Student: The target is lactoylglutathione lyase from Actinomycetes, with this sequence: MRTLHVGLRVSEPERSLAFYTAVGYRLVGTVEGTAHGSLTMLQLPGDDFVTIELVHDPARGAAGPGDGLNHLVIQVESVAETHADLAARGIEPGPIERPGGPAGPQTCWISDPDGYRIELVQWPDGHPDGLTRADFR

The starting binder is a nanobody of 119 residues: EVQLVESGGGVVQPGGSLRLSCAASGSTSGIQLMVWYRQAAGIERELIATIFSNGSTLYVDSVKGRFTISRDNSENTMYLQMNSLRAEDTGLYYCAALVNTGGGYLFYWGQGTLVTVSS

Computed backbone of the complex, before any changes:
């Protein structure tokens, strides 16, 4: 088994596509007329598969994260450079933080147009691109 | 409170060129990025070109090398130069703007301008 993508309900798929394009996502394809509405399939250049599926159901009201979805995480090579690039593109990233102290990752946050929070994470030098068993004793 | 008005659509022969304009008015300092969408009959809208606040651009593969998005900040106007037009480029072309309101994002649409490529 392998985790693939997350489906996010969105209020306006064109607005969301413009935002995720500014983050660096590429459109892979669309599917119309599903039982859940229209689907917009996205990936980052480093992804082997679609990683975000935007779901628009015109029969439903405004979308939002609700109480359950806290955030998504995107690995970046440099939080400082990505923060500057996003700001220059018109996305307003939050402040750069180091939540685990000097030896921990660097992070900053963005919010998408429907309120989904996204953490951008730069791991320390020599660390894998994500959390592994080695990060837990 | 951003208004967008497209112009420059029309009828053109295959291989021809058109230049679309999108004039922005109102609270334009809040615009984060501007895009062009197109819609052919019976098909969903397609994002084709993006211009960011820093002037960098992105294109879908179907228009790359043929279309050029640009911006004149002194006139608050975005352009789409369309060269080597094909029949499949026929459709209604919309400009749109993503605006950061400090508490979220708003997305404003123009009314569209029709491009017809026919012999």

How does it sit on the target?

Tutor: Every structure and outcome here is an in silico prediction, with binding judged by a model's interface score and nothing measured. Numbering runs sequentially along each chain, without an antibody scheme.

The binder covers two neighbouring patches. Its CDR3 residues L98, Y105 and F107, helped by L33 and framework residues Y37, L47 and W109, lie against the target helix spanning E14 to A22. Its Q32, N54 and N100 meet the target's A88 to E92, where another helix runs into a loop. Binder F52 bridges the patches.

Student: The first trial combines N100->T and Y105->F in CDR3. What happens?

Tutor: The pair is predicted to bind far worse. Binder N100 hydrogen-bonds to target E92, which threonine only grazes. Phenylalanine at 105 keeps the backbone hydrogen bond to target R15 and the contacts with F19 and P113, and adds D112. The lost bond may matter, but the two changes cannot be separated.

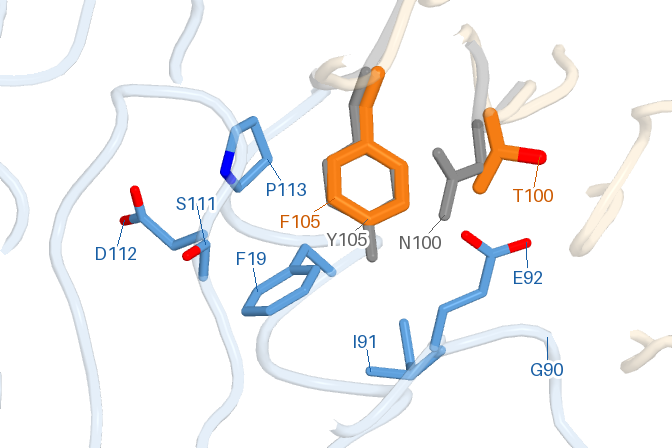
Y105->F and N100->T near target F19, E92 and P113, with old side chains gray, new ones orange and target residues blue. Here and below, any dashes link polar atoms that lie close in one sampled model; the discussion ignores those that don't recur across predictions.

Student: What about L33->A in CDR1?

Tutor: It underperforms in silico. Leucine rests against target A18, whereas alanine has no lasting contact. Binder Q32 and S53 gain hydrogen bonds to the target backbone, but these apparently do not make up for the lost nonpolar bulk.

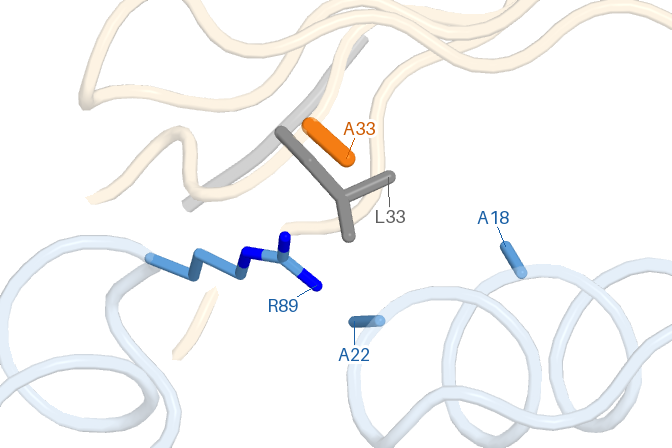
L33->A beside target A18, A22 and R89.

Student: And S53->D in CDR2?

Tutor: That is a large predicted loss. Serine lightly touches target A88, R89 and G90; with aspartate, the binder cannot be placed reliably. An acid near arginine might look attractive, but the end of a helix exposes backbone carbonyls, which could repel it.

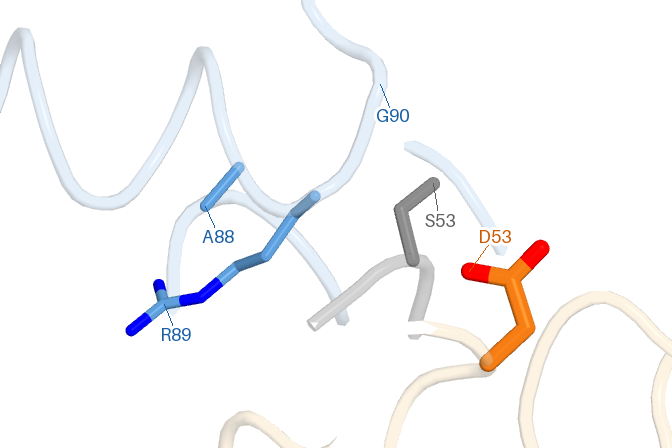
S53->D beside target A88, R89 and G90.

Student: How does S56->Y fare, in the same loop?

Tutor: It is far inferior by the score. Tyrosine lies against target R89, which serine only brushes. However, binder N54 loses its backbone hydrogen bond with target A88, while binder S53 gains a bond to that residue. The ring may push CDR2 into a poorer fit.

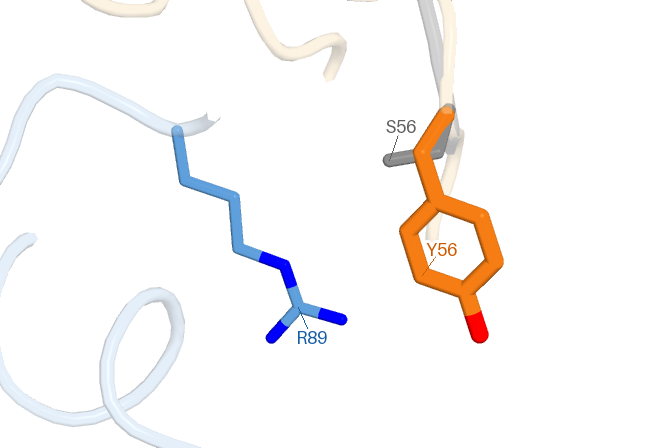
S56->Y next to target R89.

Student: And S56->G?

Tutor: It is predicted to bind better, and becomes the parent sequence, the design on which further changes are made. Glycine gives up the light touch on target R89, and binder L33 loosens from target A18, so contacts do not explain the gain. Glycine may let the loop turn more comfortably.

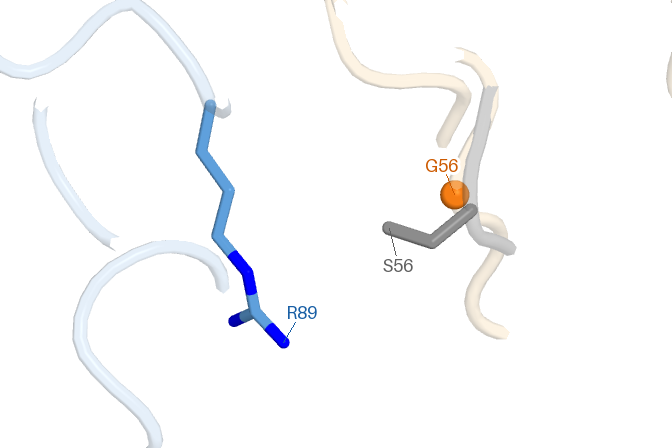
S56->G next to target R89.

Student: What does N54->D do in CDR2?

Tutor: It underperforms the parent sequence in silico. Aspartate keeps both the packing against target A88 and the hydrogen bond between their backbones. With shape and contacts so similar, the likely cost is a negative charge near the helix's carbonyls.

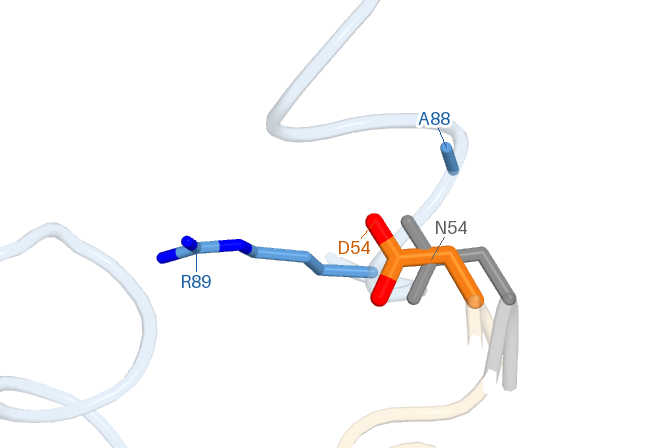
N54->D beside target A88 and R89.

Student: Back in the binder's CDR1, what about Q32->A?

Tutor: That is a predicted gain, and it joins S56->G in the parent sequence. Alanine sits against target G90 as glutamine does, while binder L98 firms up its contact with target F19. A methyl group may be enough here, sparing the cost of immobilizing a long side chain.

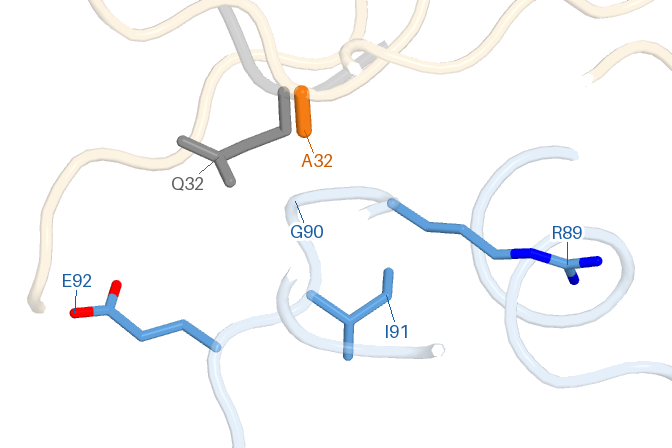
Q32->A beside target R89, G90, I91 and E92.

Student: The next trial pairs N54->G in CDR2 with L106->P in CDR3. How does it do?

Tutor: It outperforms in silico, and both changes carry forward. Glycine loses the packing against target A88 but keeps the backbone hydrogen bond. Proline just reaches target R15, where leucine has no stable contact. Binder N100 also trades its bond to target E92 for one to the backbone of I91. Glycine may ease one loop while proline stiffens the other, but neither can be credited alone.

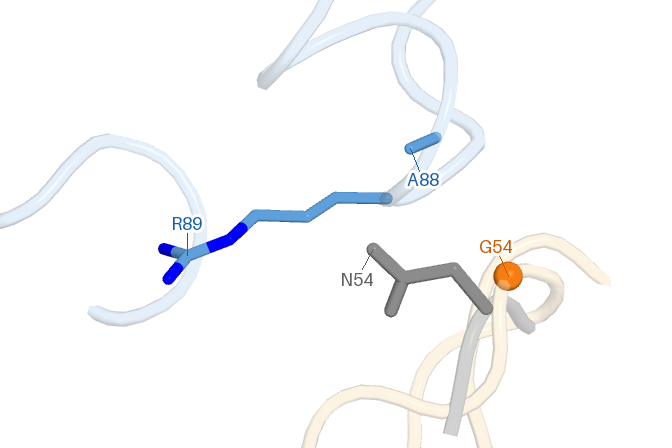
N54->G beside target A88 and R89.

Student: What happens with F107->Q in CDR3?

Tutor: It is predicted to bind far worse. Phenylalanine lies across target E14, R15 and A18, and the glutamine variant has no dependable placement. Glutamate and arginine have nonpolar stems beneath their charged tips, and with alanine these probably form a shelf that suits a ring better than an amide.

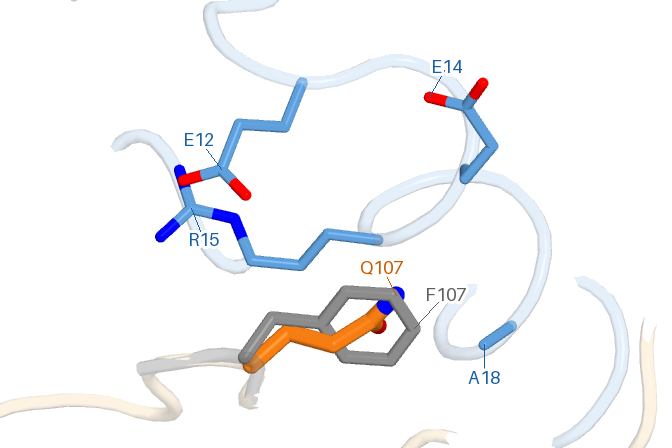
F107->Q laid onto the parent sequence's pose, near target E14, R15 and A18.

Student: And G54->W together with F107->Q?

Tutor: This is also a large predicted loss. The pose becomes uncertain, so neither the bond to target A88 nor the helix contacts can be assessed. Since F107->Q alone does similar damage, the trial says little about tryptophan at 54.

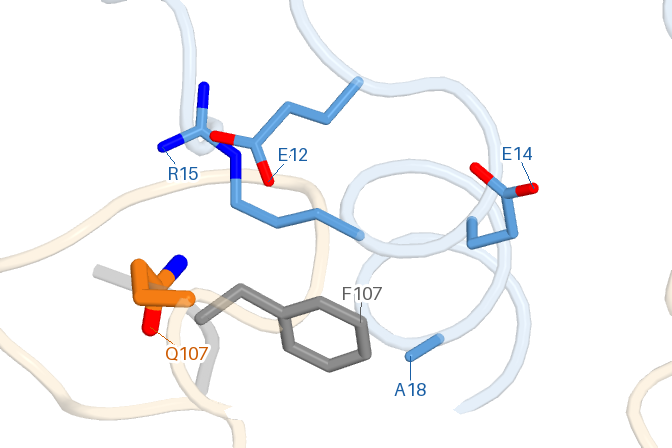
F107->Q from the paired variant, laid onto the parent sequence's pose near target E14, R15 and A18.

Student: What about N100->L with F107->W?

Tutor: The pair is far inferior by the score, and yields no trustworthy pose. In the parent sequence, binder N100 hydrogen-bonds to the backbone of target G90 and I91, which a leucine side chain cannot do. Tryptophan might also crowd the shelf that phenylalanine occupies. Either change, or both, could be responsible.

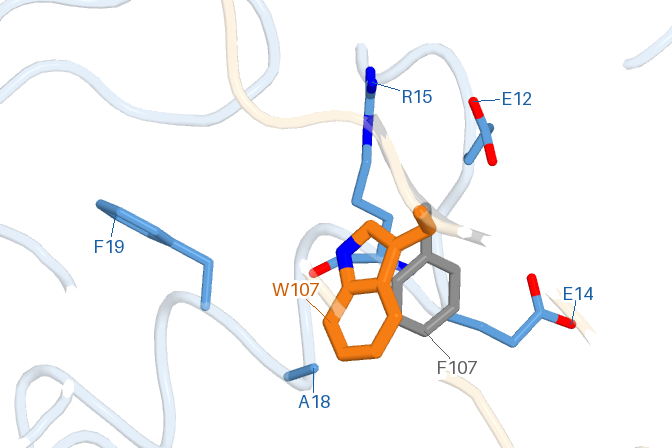
F107->W laid onto the parent sequence's pose, near target E14, R15, A18 and F19.

Student: How does F107->Y compare?

Tutor: It is predicted to bind worse. Tyrosine still covers target E14, R15 and A18, though binder N100 loses its bond to target I91. The local contacts offer no explanation; perhaps the added hydroxyl is awkward to accommodate.

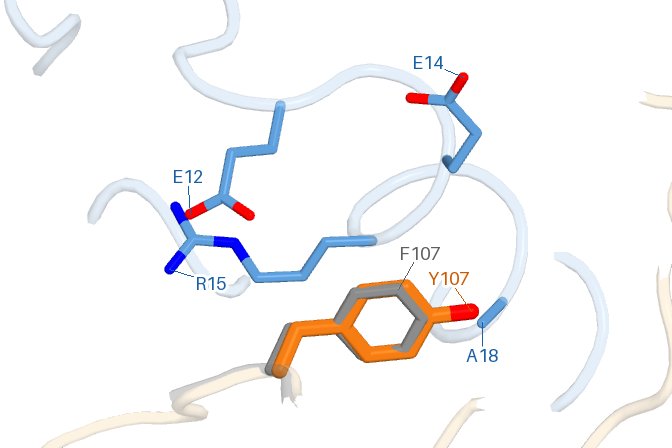
F107->Y beside target E12, E14, R15 and A18.

Student: And F107->V?

Tutor: It underperforms in silico. Valine keeps target R15 but loses E14 and A18. Binder L33 and L47 gain helix contacts, while L98 loses target F19 and binder N100 and Y105 lose their bonds to target I91. Valine seems too small to replace the ring and keep CDR3 seated.

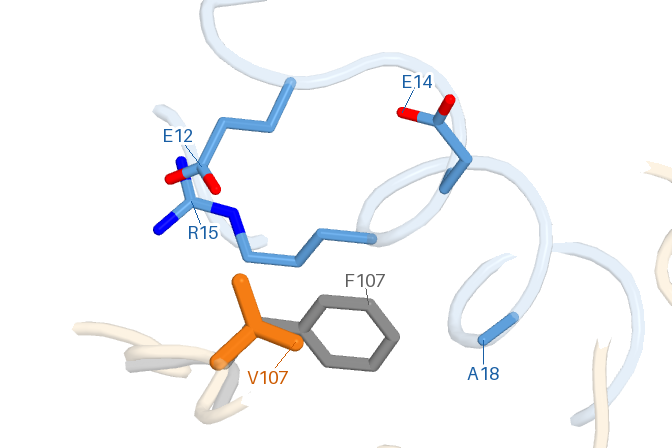
F107->V beside target E12, E14, R15 and A18.

Student: What does L33->G do in CDR1?

Tutor: It gives a predicted loss. In this parent sequence, leucine only skims target A18, A22 and R89. Glycine has no persistent contact, and binder L98 loses target R15. As alanine also fares worse, leucine may support the surrounding loops more than its direct contacts suggest.

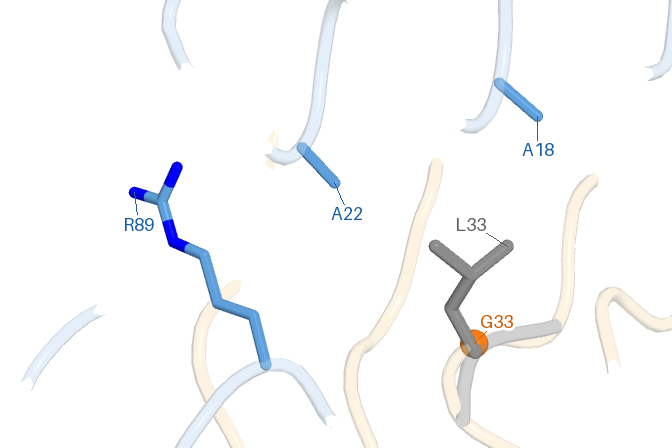
L33->G beside target A18, A22 and R89.

Student: And its neighbour, with A32->M?

Tutor: That is predicted to bind far worse. Methionine keeps target G90 and adds I91, with further contacts appearing elsewhere, so the contacts do not account for the result. Since alanine beats glutamine too, a long side chain probably fits poorly against this target loop.

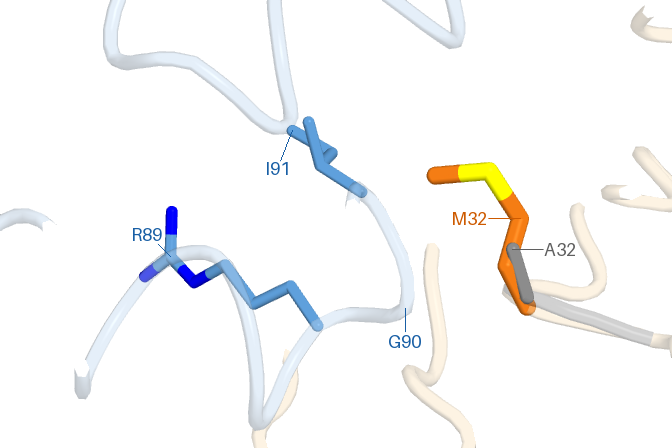
A32->M beside target R89, G90 and I91.

Student: What about F107->T?

Tutor: It underperforms by a wide margin in silico. With the ring gone from target E14, R15 and A18, no reliable binding arrangement emerges. Threonine is about valine's size but carries a hydroxyl, so polarity probably adds to the cost of lost coverage.

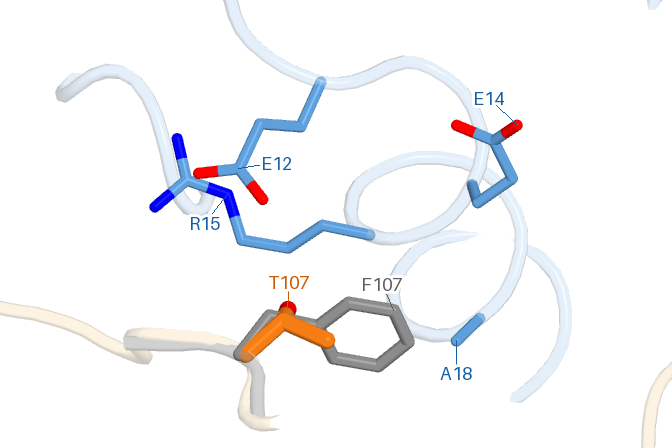
F107->T laid onto the parent sequence's pose, near target E14, R15 and A18.

Student: How does Y105->Q fare in CDR3?

Tutor: It is about level by the score, and the parent sequence stays. Glutamine retains the backbone hydrogen bond to target R15 and the contact with P113, but loses F19 and the bond to I91. Binder N100 also loses its bond to target I91 while gaining contact with E92. The ring appears dispensable, perhaps because the backbone does much of the work.

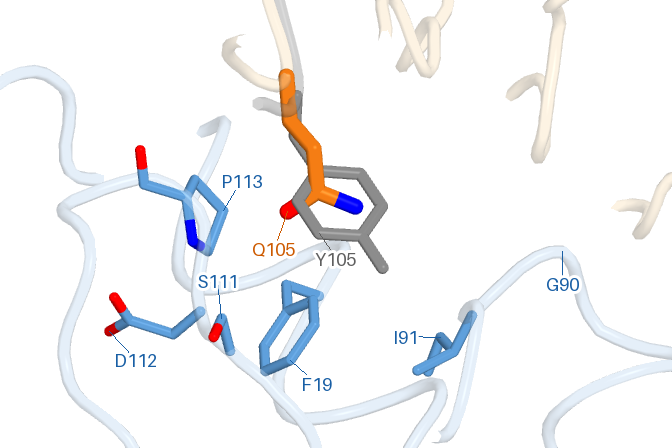
Y105->Q near target F19, I91, D112 and P113.

Student: Which design ranks highest overall?

Tutor: The one carrying Q32->A, N54->G, S56->G and L106->P: EVQLVESGGGVVQPGGSLRLSCAASGSTSGIALMVWYRQAAGIERELIATIFSGGGTLYVDSVKGRFTISRDNSENTMYLQMNSLRAEDTGLYYCAALVNTGGGYPFYWGQGTLVTVSS

It is predicted to bind far better than the start, and its interface is modelled with confidence.

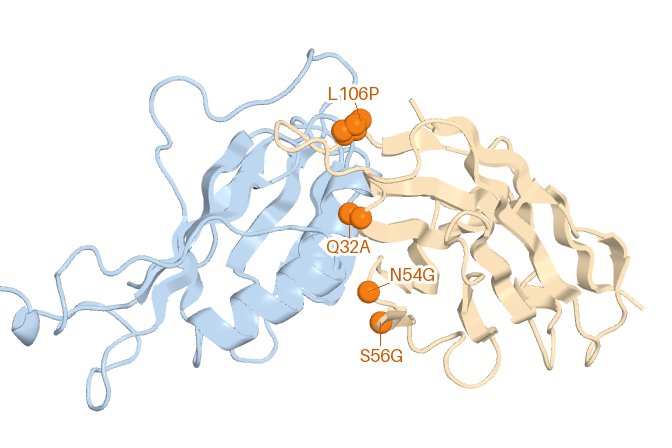
The whole final complex, with the target pale blue, the binder pale orange and side chains that differ from the start as orange spheres.

Student: So what does this target want from a binder?

Tutor: The predictions favor nonpolar cover over the target's E14 to A22 helix. Phenylalanine at binder 107 beats every substitute tried, especially glutamine and threonine, and leucine at 33 is preferred to smaller residues. Binder Y37, L47, F52, L58, L98 and W109 complete that surface, though no trial varies them. Binder 105 accepts tyrosine or glutamine, both keeping the backbone bond to target R15.

Along the target's A88 to E92, the predictions favor small binder residues and hydrogen bonds to the target backbone. That means alanine at binder 32, glycine at 56, and glycine at 54 as tested together with proline at 106. Asparagine at 100 supplies such bonds and seems worth keeping, although it is never changed alone. The predictions disfavor aspartate at 53 or 54, methionine at 32 and tyrosine at 56, even where the larger side chain touches more of the target.